A lone tyrosine, set on a strand among prolines, aliphatic side chains and charged loops, marks the site considered here on NirD, the small subunit of nitrite reductase from Gammaproteobacteria. The binder is a nanobody, examined as a ranked series of variants. All structures are computed, and whether a mutation strengthens or weakens binding is a prediction that no measurement has checked.

Target sequence: MKARTRWDAVCSVADLVPDSGIAVWTEDGPVAVFYLPDRLPALFAISHTDPFSGSNVLARGITGDLKGEPVVASPLYKQHFSLRSGQCLEDETVQVKVYPVLLDDDQIRLEIPVAQAAVAA

Starting nanobody: QVQLVESGGGVVQPGRSLRLSCAASGFTSNAGYMGWYRQAPGKQRELVAYINLLTGYTRYADSVKGRFTISRDNSKNTMYLQMNSLKPEDTAVYYCARIDLSGEEPDYWGQGTQVTVSS

This is the structural model for those sequences.
Amino acid sequence: MKARTRWDAVCSVADLVPDSGIAVWTEDGPVAVFYLPDRLPALFAISHTDPFSGSNVLARGITGDLKGEPVVASPLYKQHFSLRSGQCLEDETVQVKVYPVLLDDDQIRLEIPVAQAAVAA
Amino acid sequence: QVQLVESGGGVVQPGRSLRLSCAASGFTSNAGYMGWYRQAPGKQRELVAYINLLTGYTRYADSVKGRFTISRDNSKNTMYLQMNSLKPEDTAVYYCARIDLSGEEPDYWGQGTQVTVSS
Repeated sequence: MKARTRWDAVCSVADLVPDSGIAVWTEDGPVAVFYLPDRLPALFAISHTDPFSGSNVLARGITGDLKGEPVVASPLYKQHFSLRSGQCLEDETVQVKVYPVLLDDDQIRLEIPVAQAAVAA
Repeated sequence: QVQLVESGGGVVQPGRSLRLSCAASGFTSNAGYMGWYRQAPGKQRELVAYINLLTGYTRYADSVKGRFTISRDNSKNTMYLQMNSLKPEDTAVYYCARIDLSGEEPDYWGQGTQVTVSS
């Protein structure tokens, strides 16, 4: 049986900041949602937590492009994380969680794990 | 009801210009992209250009860069493709498309308009 998820609305299109991230709260913890308007897709979501410091800062990181890969640099320790995979570029053993994101009628939705087990609930 | 309606296609000689229009209706959001795709006979449908509906950022396929210009009328839900210096290889059915911010491929298509560049 596959793990269950749901698509939670976390913010509206009006909350997005071009070429930047915003922090949203989910049942799975704080998430950084990035809006890169000159890309397809334009929306990316990763954990807001910097795994090296434990601080919730990644939405405030500087976004960029490294050889076609969309990345964010942590504002604290400057490690780069892929916005697609969550992979840290400087340390192959480190990866942040990536959340599927979609736009539904001006609402930004993230695919969030269900808090309860998948059996009758 | 969501609709995308293209117009402005036709037959022209090489070196001439055409302007395509796409009227959009029934969308509840101005977020996302509108774009032009084309399909020549025997070929796969390919992206020509797109424009971000919120920011106005544009992108073009290399084959049309410098010759085609995508734009949007700020007061209407209408997108345009100005096609200058047309070549026989631009001959195709051109489709207006809508792409949401989360997608890489269109979720809505128009019916297509034929552009033929020949002497």

Residues are numbered sequentially along each chain, not by an antibody scheme. Mutations are always in the nanobody, whose binding loops are CDR1, CDR2 and CDR3.

## Candidate 1: position 33

Tyr33 to Thr alters CDR1 of the starting design, which has no reliable placement on NirD. The modelled interface improves, and the mutation is kept. Thr33 rests against target Leu40, suggesting that a smaller side chain lets the nanobody settle there.

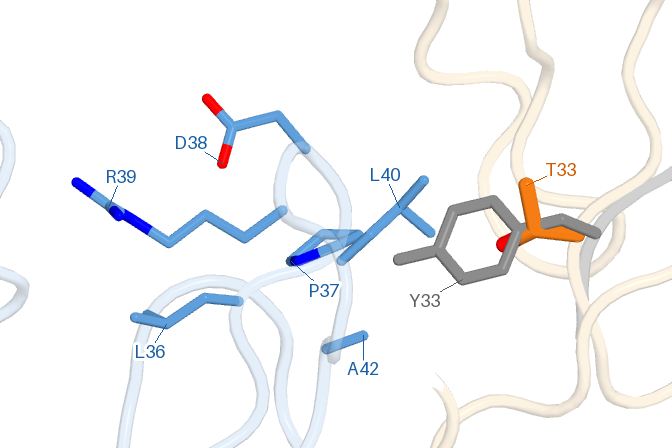
Tyr33 to Thr near target Leu40, with the old side chain gray, the new one orange and target residues blue. Here and below, any dashes link polar atoms that lie close in one sampled model; the discussion ignores those that don't recur across predictions.

## Candidate 2: positions 52, 55 and 100

Asn52 to Asp, Thr55 to Tyr and Asp100 to Ser come together. Asn52 hydrogen-bonds to target Tyr35, Thr55 touches NirD's Pro18, Tyr35 and Pro37, and Asp100 meets its Leu103.

The modelled interface improves greatly, and all three are carried forward. Asp52 keeps the hydrogen bond, Tyr55 gives up Pro37, Ser100 only grazes Leu103, and nanobody Tyr57 gains Pro18. No single mutation can be credited.

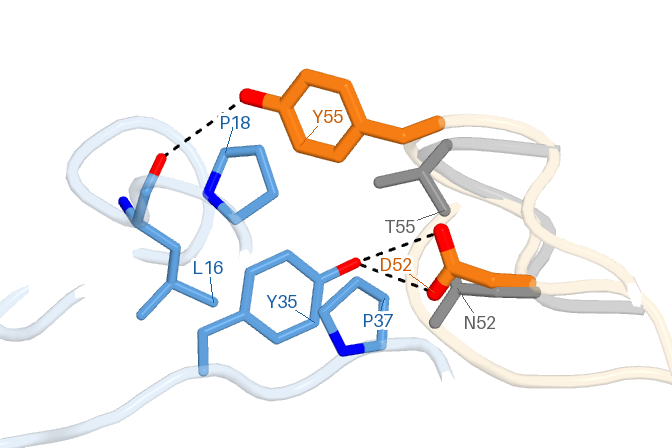
Thr55 to Tyr and Asn52 to Asp beside target Pro18, Tyr35 and Pro37.

## Candidate 3: positions 52, 55 and 57

Asp52 to Asn and Tyr55 to Thr restore two earlier neighbours of target Tyr35, while Tyr57 to Ser removes a ring lying against target Pro18 and Pro37. The candidate underperforms in silico and is dropped. Asn52 adds a hydrogen bond to Pro37's backbone, but Ser57 trades Pro18 for target Asp38, and the lost ring packing may outweigh that bond.

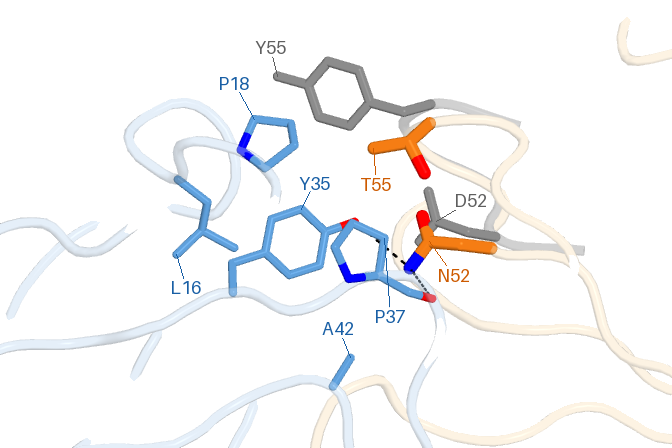
Tyr55 to Thr and Asp52 to Asn beside target Pro18, Tyr35 and Pro37.

## Candidate 4: position 99

Ile99 to Val shortens a CDR3 side chain touching target Leu40. This is expected to hurt, so isoleucine stays. Valine still reaches Leu40 but, being one carbon smaller, probably buries less of it.

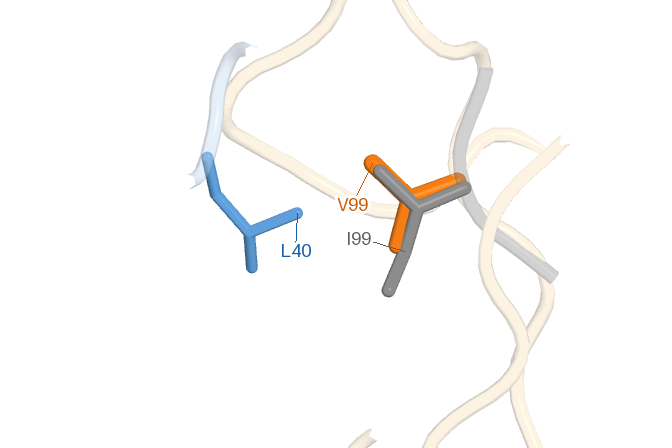
Ile99 to Val beside target Leu40.

## Candidate 5: positions 50, 52 and 104

Tyr50 to Lys, Asp52 to Tyr and Glu104 to Asp affect three polar links to NirD: respectively, hydrogen bonds to the Asp38 and Arg39 backbone, a hydrogen bond to Tyr35, and a salt bridge with Arg84. The modelled interface deteriorates sharply, and the set is discarded. No dependable pose remains, so contacts cannot identify the cause.

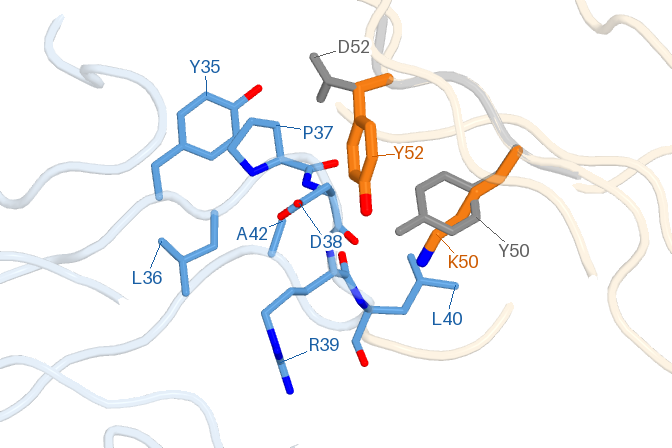
Asp52 to Tyr and Tyr50 to Lys, laid onto the earlier pose near target Tyr35 through Leu40.

## Candidate 6: positions 30, 52 and 54

Asn30 to Thr changes a residue with no stable partner, while Asp52 to Asn and Leu54 to Arg change two that contact target Tyr35. The combination underperforms in silico and is not kept. Arg54 merely brushes target Val13 and Ala14, and nanobody Thr28 loses its hydrogen bond to target Asp105. A charge may suit the nonpolar patch around Val13 poorly.

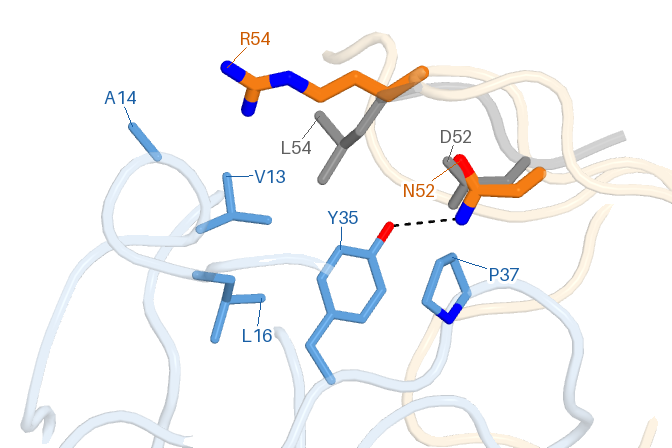
Asp52 to Asn and Leu54 to Arg near target Val13, Ala14 and Tyr35.

## Candidate 7: positions 29, 55 and 103

Ser29 to His, Tyr55 to Leu and Gly103 to Tyr span all three loops. On NirD, the serine hydrogen-bonds to Asp106, the tyrosine covers Pro18 and Tyr35, and the glycine skims Leu40 and Pro41.

The set is expected to hurt considerably and is dropped. His29 bonds instead to the backbone of target Asp105, Leu55 exchanges Tyr35 for Pro37, and Tyr103 adds no firm contact. The displaced interactions may be worth more than their replacements.

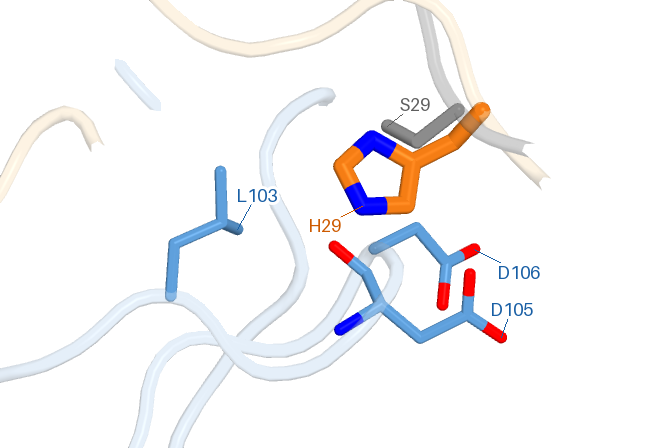
Ser29 to His beside target Leu103, Asp105 and Asp106.

## Candidate 8: positions 31 and 57

Ala31 to Arg enlarges a residue touching target Val13, and Tyr57 to His replaces the ring against target Pro18 and Pro37. The modelled interface deteriorates markedly, and neither is retained. Arg31 hydrogen-bonds to NirD's backbone at Val13 and Leu16, and His57 to its Asp38. However, His57 leaves both prolines and nanobody Tyr50, Tyr55 and Leu101 lose contacts, suggesting that the new bonds come at the expense of fit.

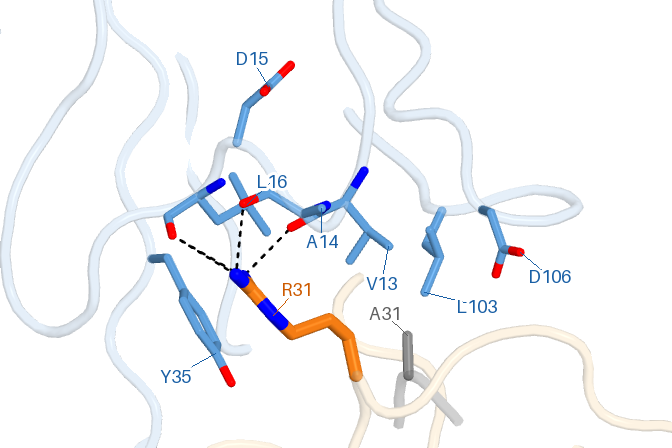
Ala31 to Arg near target Val13 and Leu16.

## Candidate 9: positions 52 and 57

Asp52 to Asn and Tyr57 to Ser revisit partners of target Tyr35, Pro18 and Pro37, this time leaving nanobody Tyr55 intact. The pair underperforms in silico and is set aside. Both new residues make the same contacts as in candidate 3, so a setback does not require the change at position 55.

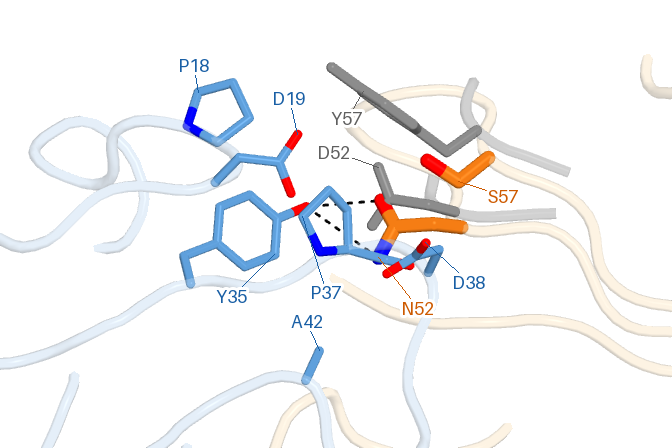
Tyr57 to Ser and Asp52 to Asn near target Pro18, Tyr35, Pro37 and Asp38.

## Candidate 10: position 102

Ser102 to Arg replaces a residue that touches target Leu102 and hydrogen-bonds to the backbone of target Leu103. It is expected to hurt severely, so serine remains. The nanobody can no longer be placed reliably, perhaps because arginine is too long to fit against this strand.

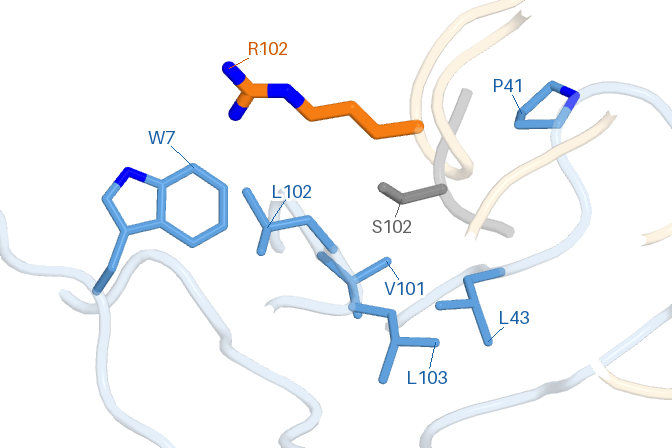
Ser102 to Arg near target Val101, Leu102 and Leu103.

## Candidate 11: position 54

Leu54 to Tyr puts a ring where leucine leans on target Tyr35. The candidate underperforms badly in silico and is discarded. Tyr54 contacts target Ala14 instead, as though the ring cannot occupy leucine's space.

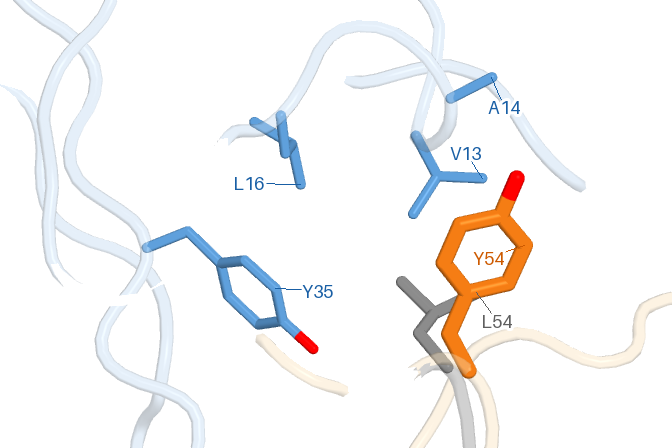
Leu54 to Tyr near target Val13, Ala14 and Tyr35.

## Candidate 12: positions 50 and 55

Tyr50 to His and Tyr55 to Ile replace two CDR2 tyrosines. The first hydrogen-bonds to the backbone of target Asp38 and Arg39, and the second lies against target Pro18 and Tyr35.

The modelled interface improves over candidate 2, making this the best design so far. His50 gives up those bonds but nestles against NirD's Asp38, Arg39 and Leu40, while Ile55 spans its Pro18, Tyr35 and Pro37. Nanobody Tyr57 shifts from target Pro18 to Asp19. Better packing may compensate, although the two mutations cannot be separated.

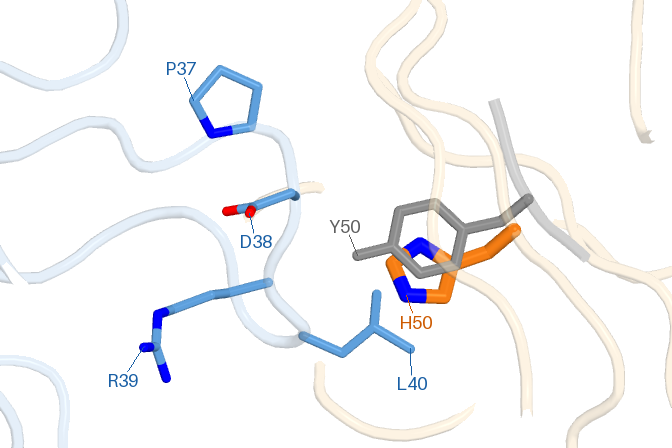
Tyr50 to His beside target Pro37, Asp38, Arg39 and Leu40.

## Candidate 13: position 52

Asp52 to Gly removes the side chain that hydrogen-bonds to target Tyr35 and touches Pro37. The modelled interface deteriorates steeply, and aspartate is retained. Glycine makes no lasting contact, so the lost interactions, and possibly a looser loop, are the likely cause.

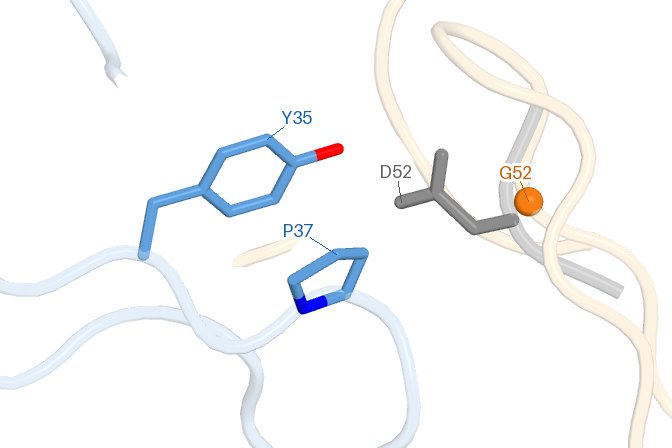
Asp52 to Gly beside target Tyr35 and Pro37.

## Candidate 14: positions 54 and 101

Leu54 to Ile and Leu101 to Ile alter only branching. In the best design so far, Leu54 touches target Val13, and Leu101 sits among target Tyr35, Ala42, Leu43 and Leu103.

The pair is expected to hurt substantially and is dropped. Ile54 adds Tyr35, but Ile101 loses its packing against Ala42, and nanobody Ser102 moves its hydrogen bond from target Leu103 to Val101. Branching nearer the backbone may displace CDR3.

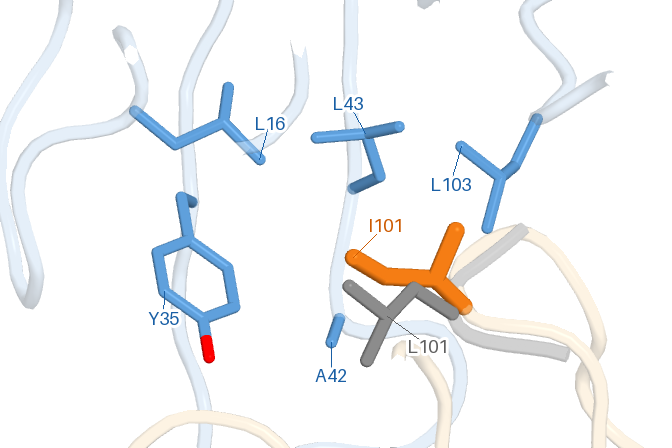
Leu101 to Ile among target Tyr35, Ala42, Leu43 and Leu103.

## Candidate 15: positions 29, 102 and 103

Ser29 to Phe and Ser102 to Thr replace hydrogen-bond partners of target Asp106 and Leu103, while Gly103 to Ser alters a residue skimming target Leu40 and Pro41. In silico the candidate underperforms by a wide margin and is not adopted. Both bonds disappear, plausibly explaining the result: Phe29 finds no regular partner, and Thr102 rests on target Val101.

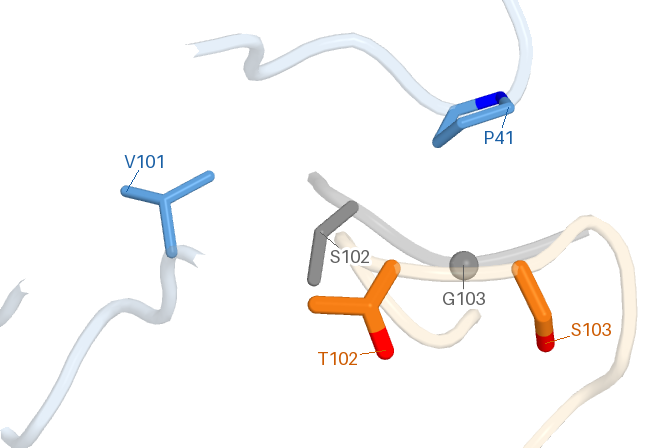
Ser102 to Thr and Gly103 to Ser near target Pro41 and Val101, with the old binder laid onto the new pose.

## Candidate 16: positions 59 and 101

Arg59 to His replaces a residue holding target Asp38 by a salt bridge and a hydrogen bond, and Leu101 to Ile again reshapes the side chain beside target Ala42. The modelled interface deteriorates, and neither is kept. His59 scarcely reaches Asp38, Ile101 again loses packing against Ala42, and nanobody Ser102 loses its hydrogen bond. Either mutation could be responsible.

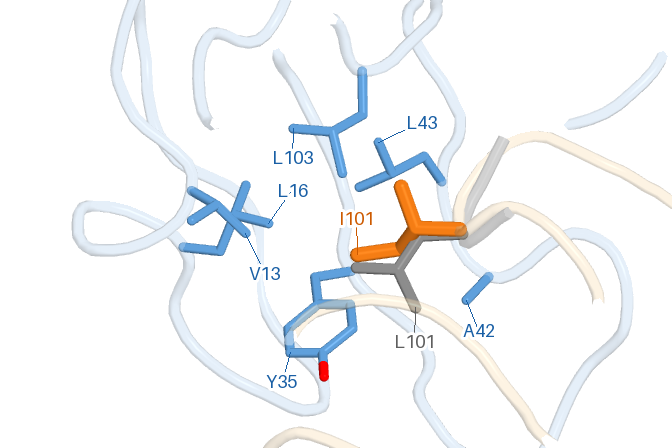
Leu101 to Ile near target Tyr35, Ala42, Leu43 and Leu103.

## Candidate 17: positions 52 and 101

Asp52 to Gly and Leu101 to Phe change two neighbours of target Tyr35, the second also paired with the backbone of target Ala42 and Leu43. Together they are expected to hurt greatly and are discarded. No credible pose emerges. Because Gly52 alone is already very costly in the model, phenylalanine's share is unknown.

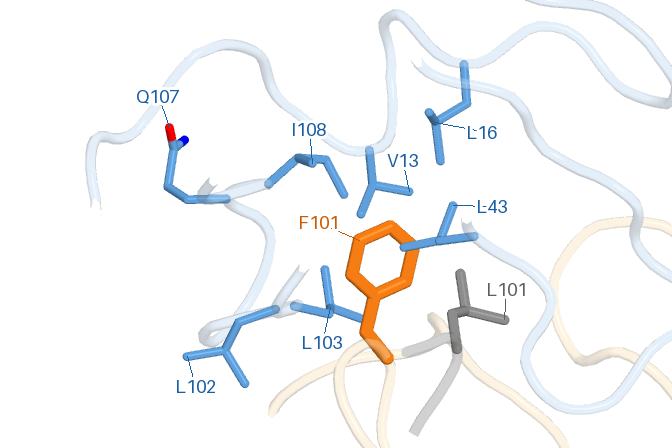
Leu101 to Phe, laid onto the earlier pose near target Leu16, Leu43 and Leu103.

## The resulting design

Candidate 12 is the best overall and far outperforms the start in silico. It differs from it by Thr33, His50, Asp52, Ile55 and Ser100.

Final sequence: QVQLVESGGGVVQPGRSLRLSCAASGFTSNAGTMGWYRQAPGKQRELVAHIDLLIGYTRYADSVKGRFTISRDNSKNTMYLQMNSLKPEDTAVYYCARISLSGEEPDYWGQGTQVTVSS

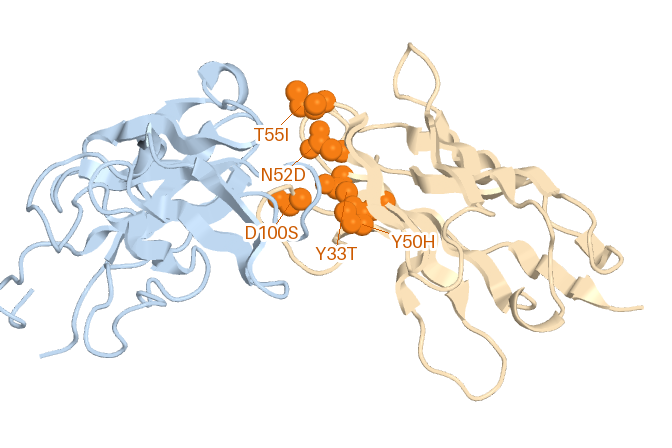
The final complex, with NirD pale blue, the nanobody pale orange and side chains that differ from the start as orange spheres.

The predictions favor a close fit around NirD's Tyr35 and the loop that follows it. Single mutations give the clearest guidance for the nanobody: Asp52 to hydrogen-bond with that tyrosine, compact Thr33 and hydrophobic Ile99 against target Leu40, aliphatic Leu54 near target Val13, and small, polar Ser102 against the backbone of target Leu103.

Combined mutations more tentatively support His50 along the same loop, Ile55 and Tyr57 over target Pro37, Arg59 opposite target Asp38, Ser29 at target Asp106, and a small Ala31. They also favor Leu101, which joins hydrophobic packing to backbone pairing.

The models argue against bulk at positions 33, 54 and 102, and against trimming positions 52 and 99. They also suggest avoiding extra hydrogen bonds that come at the cost of existing packing.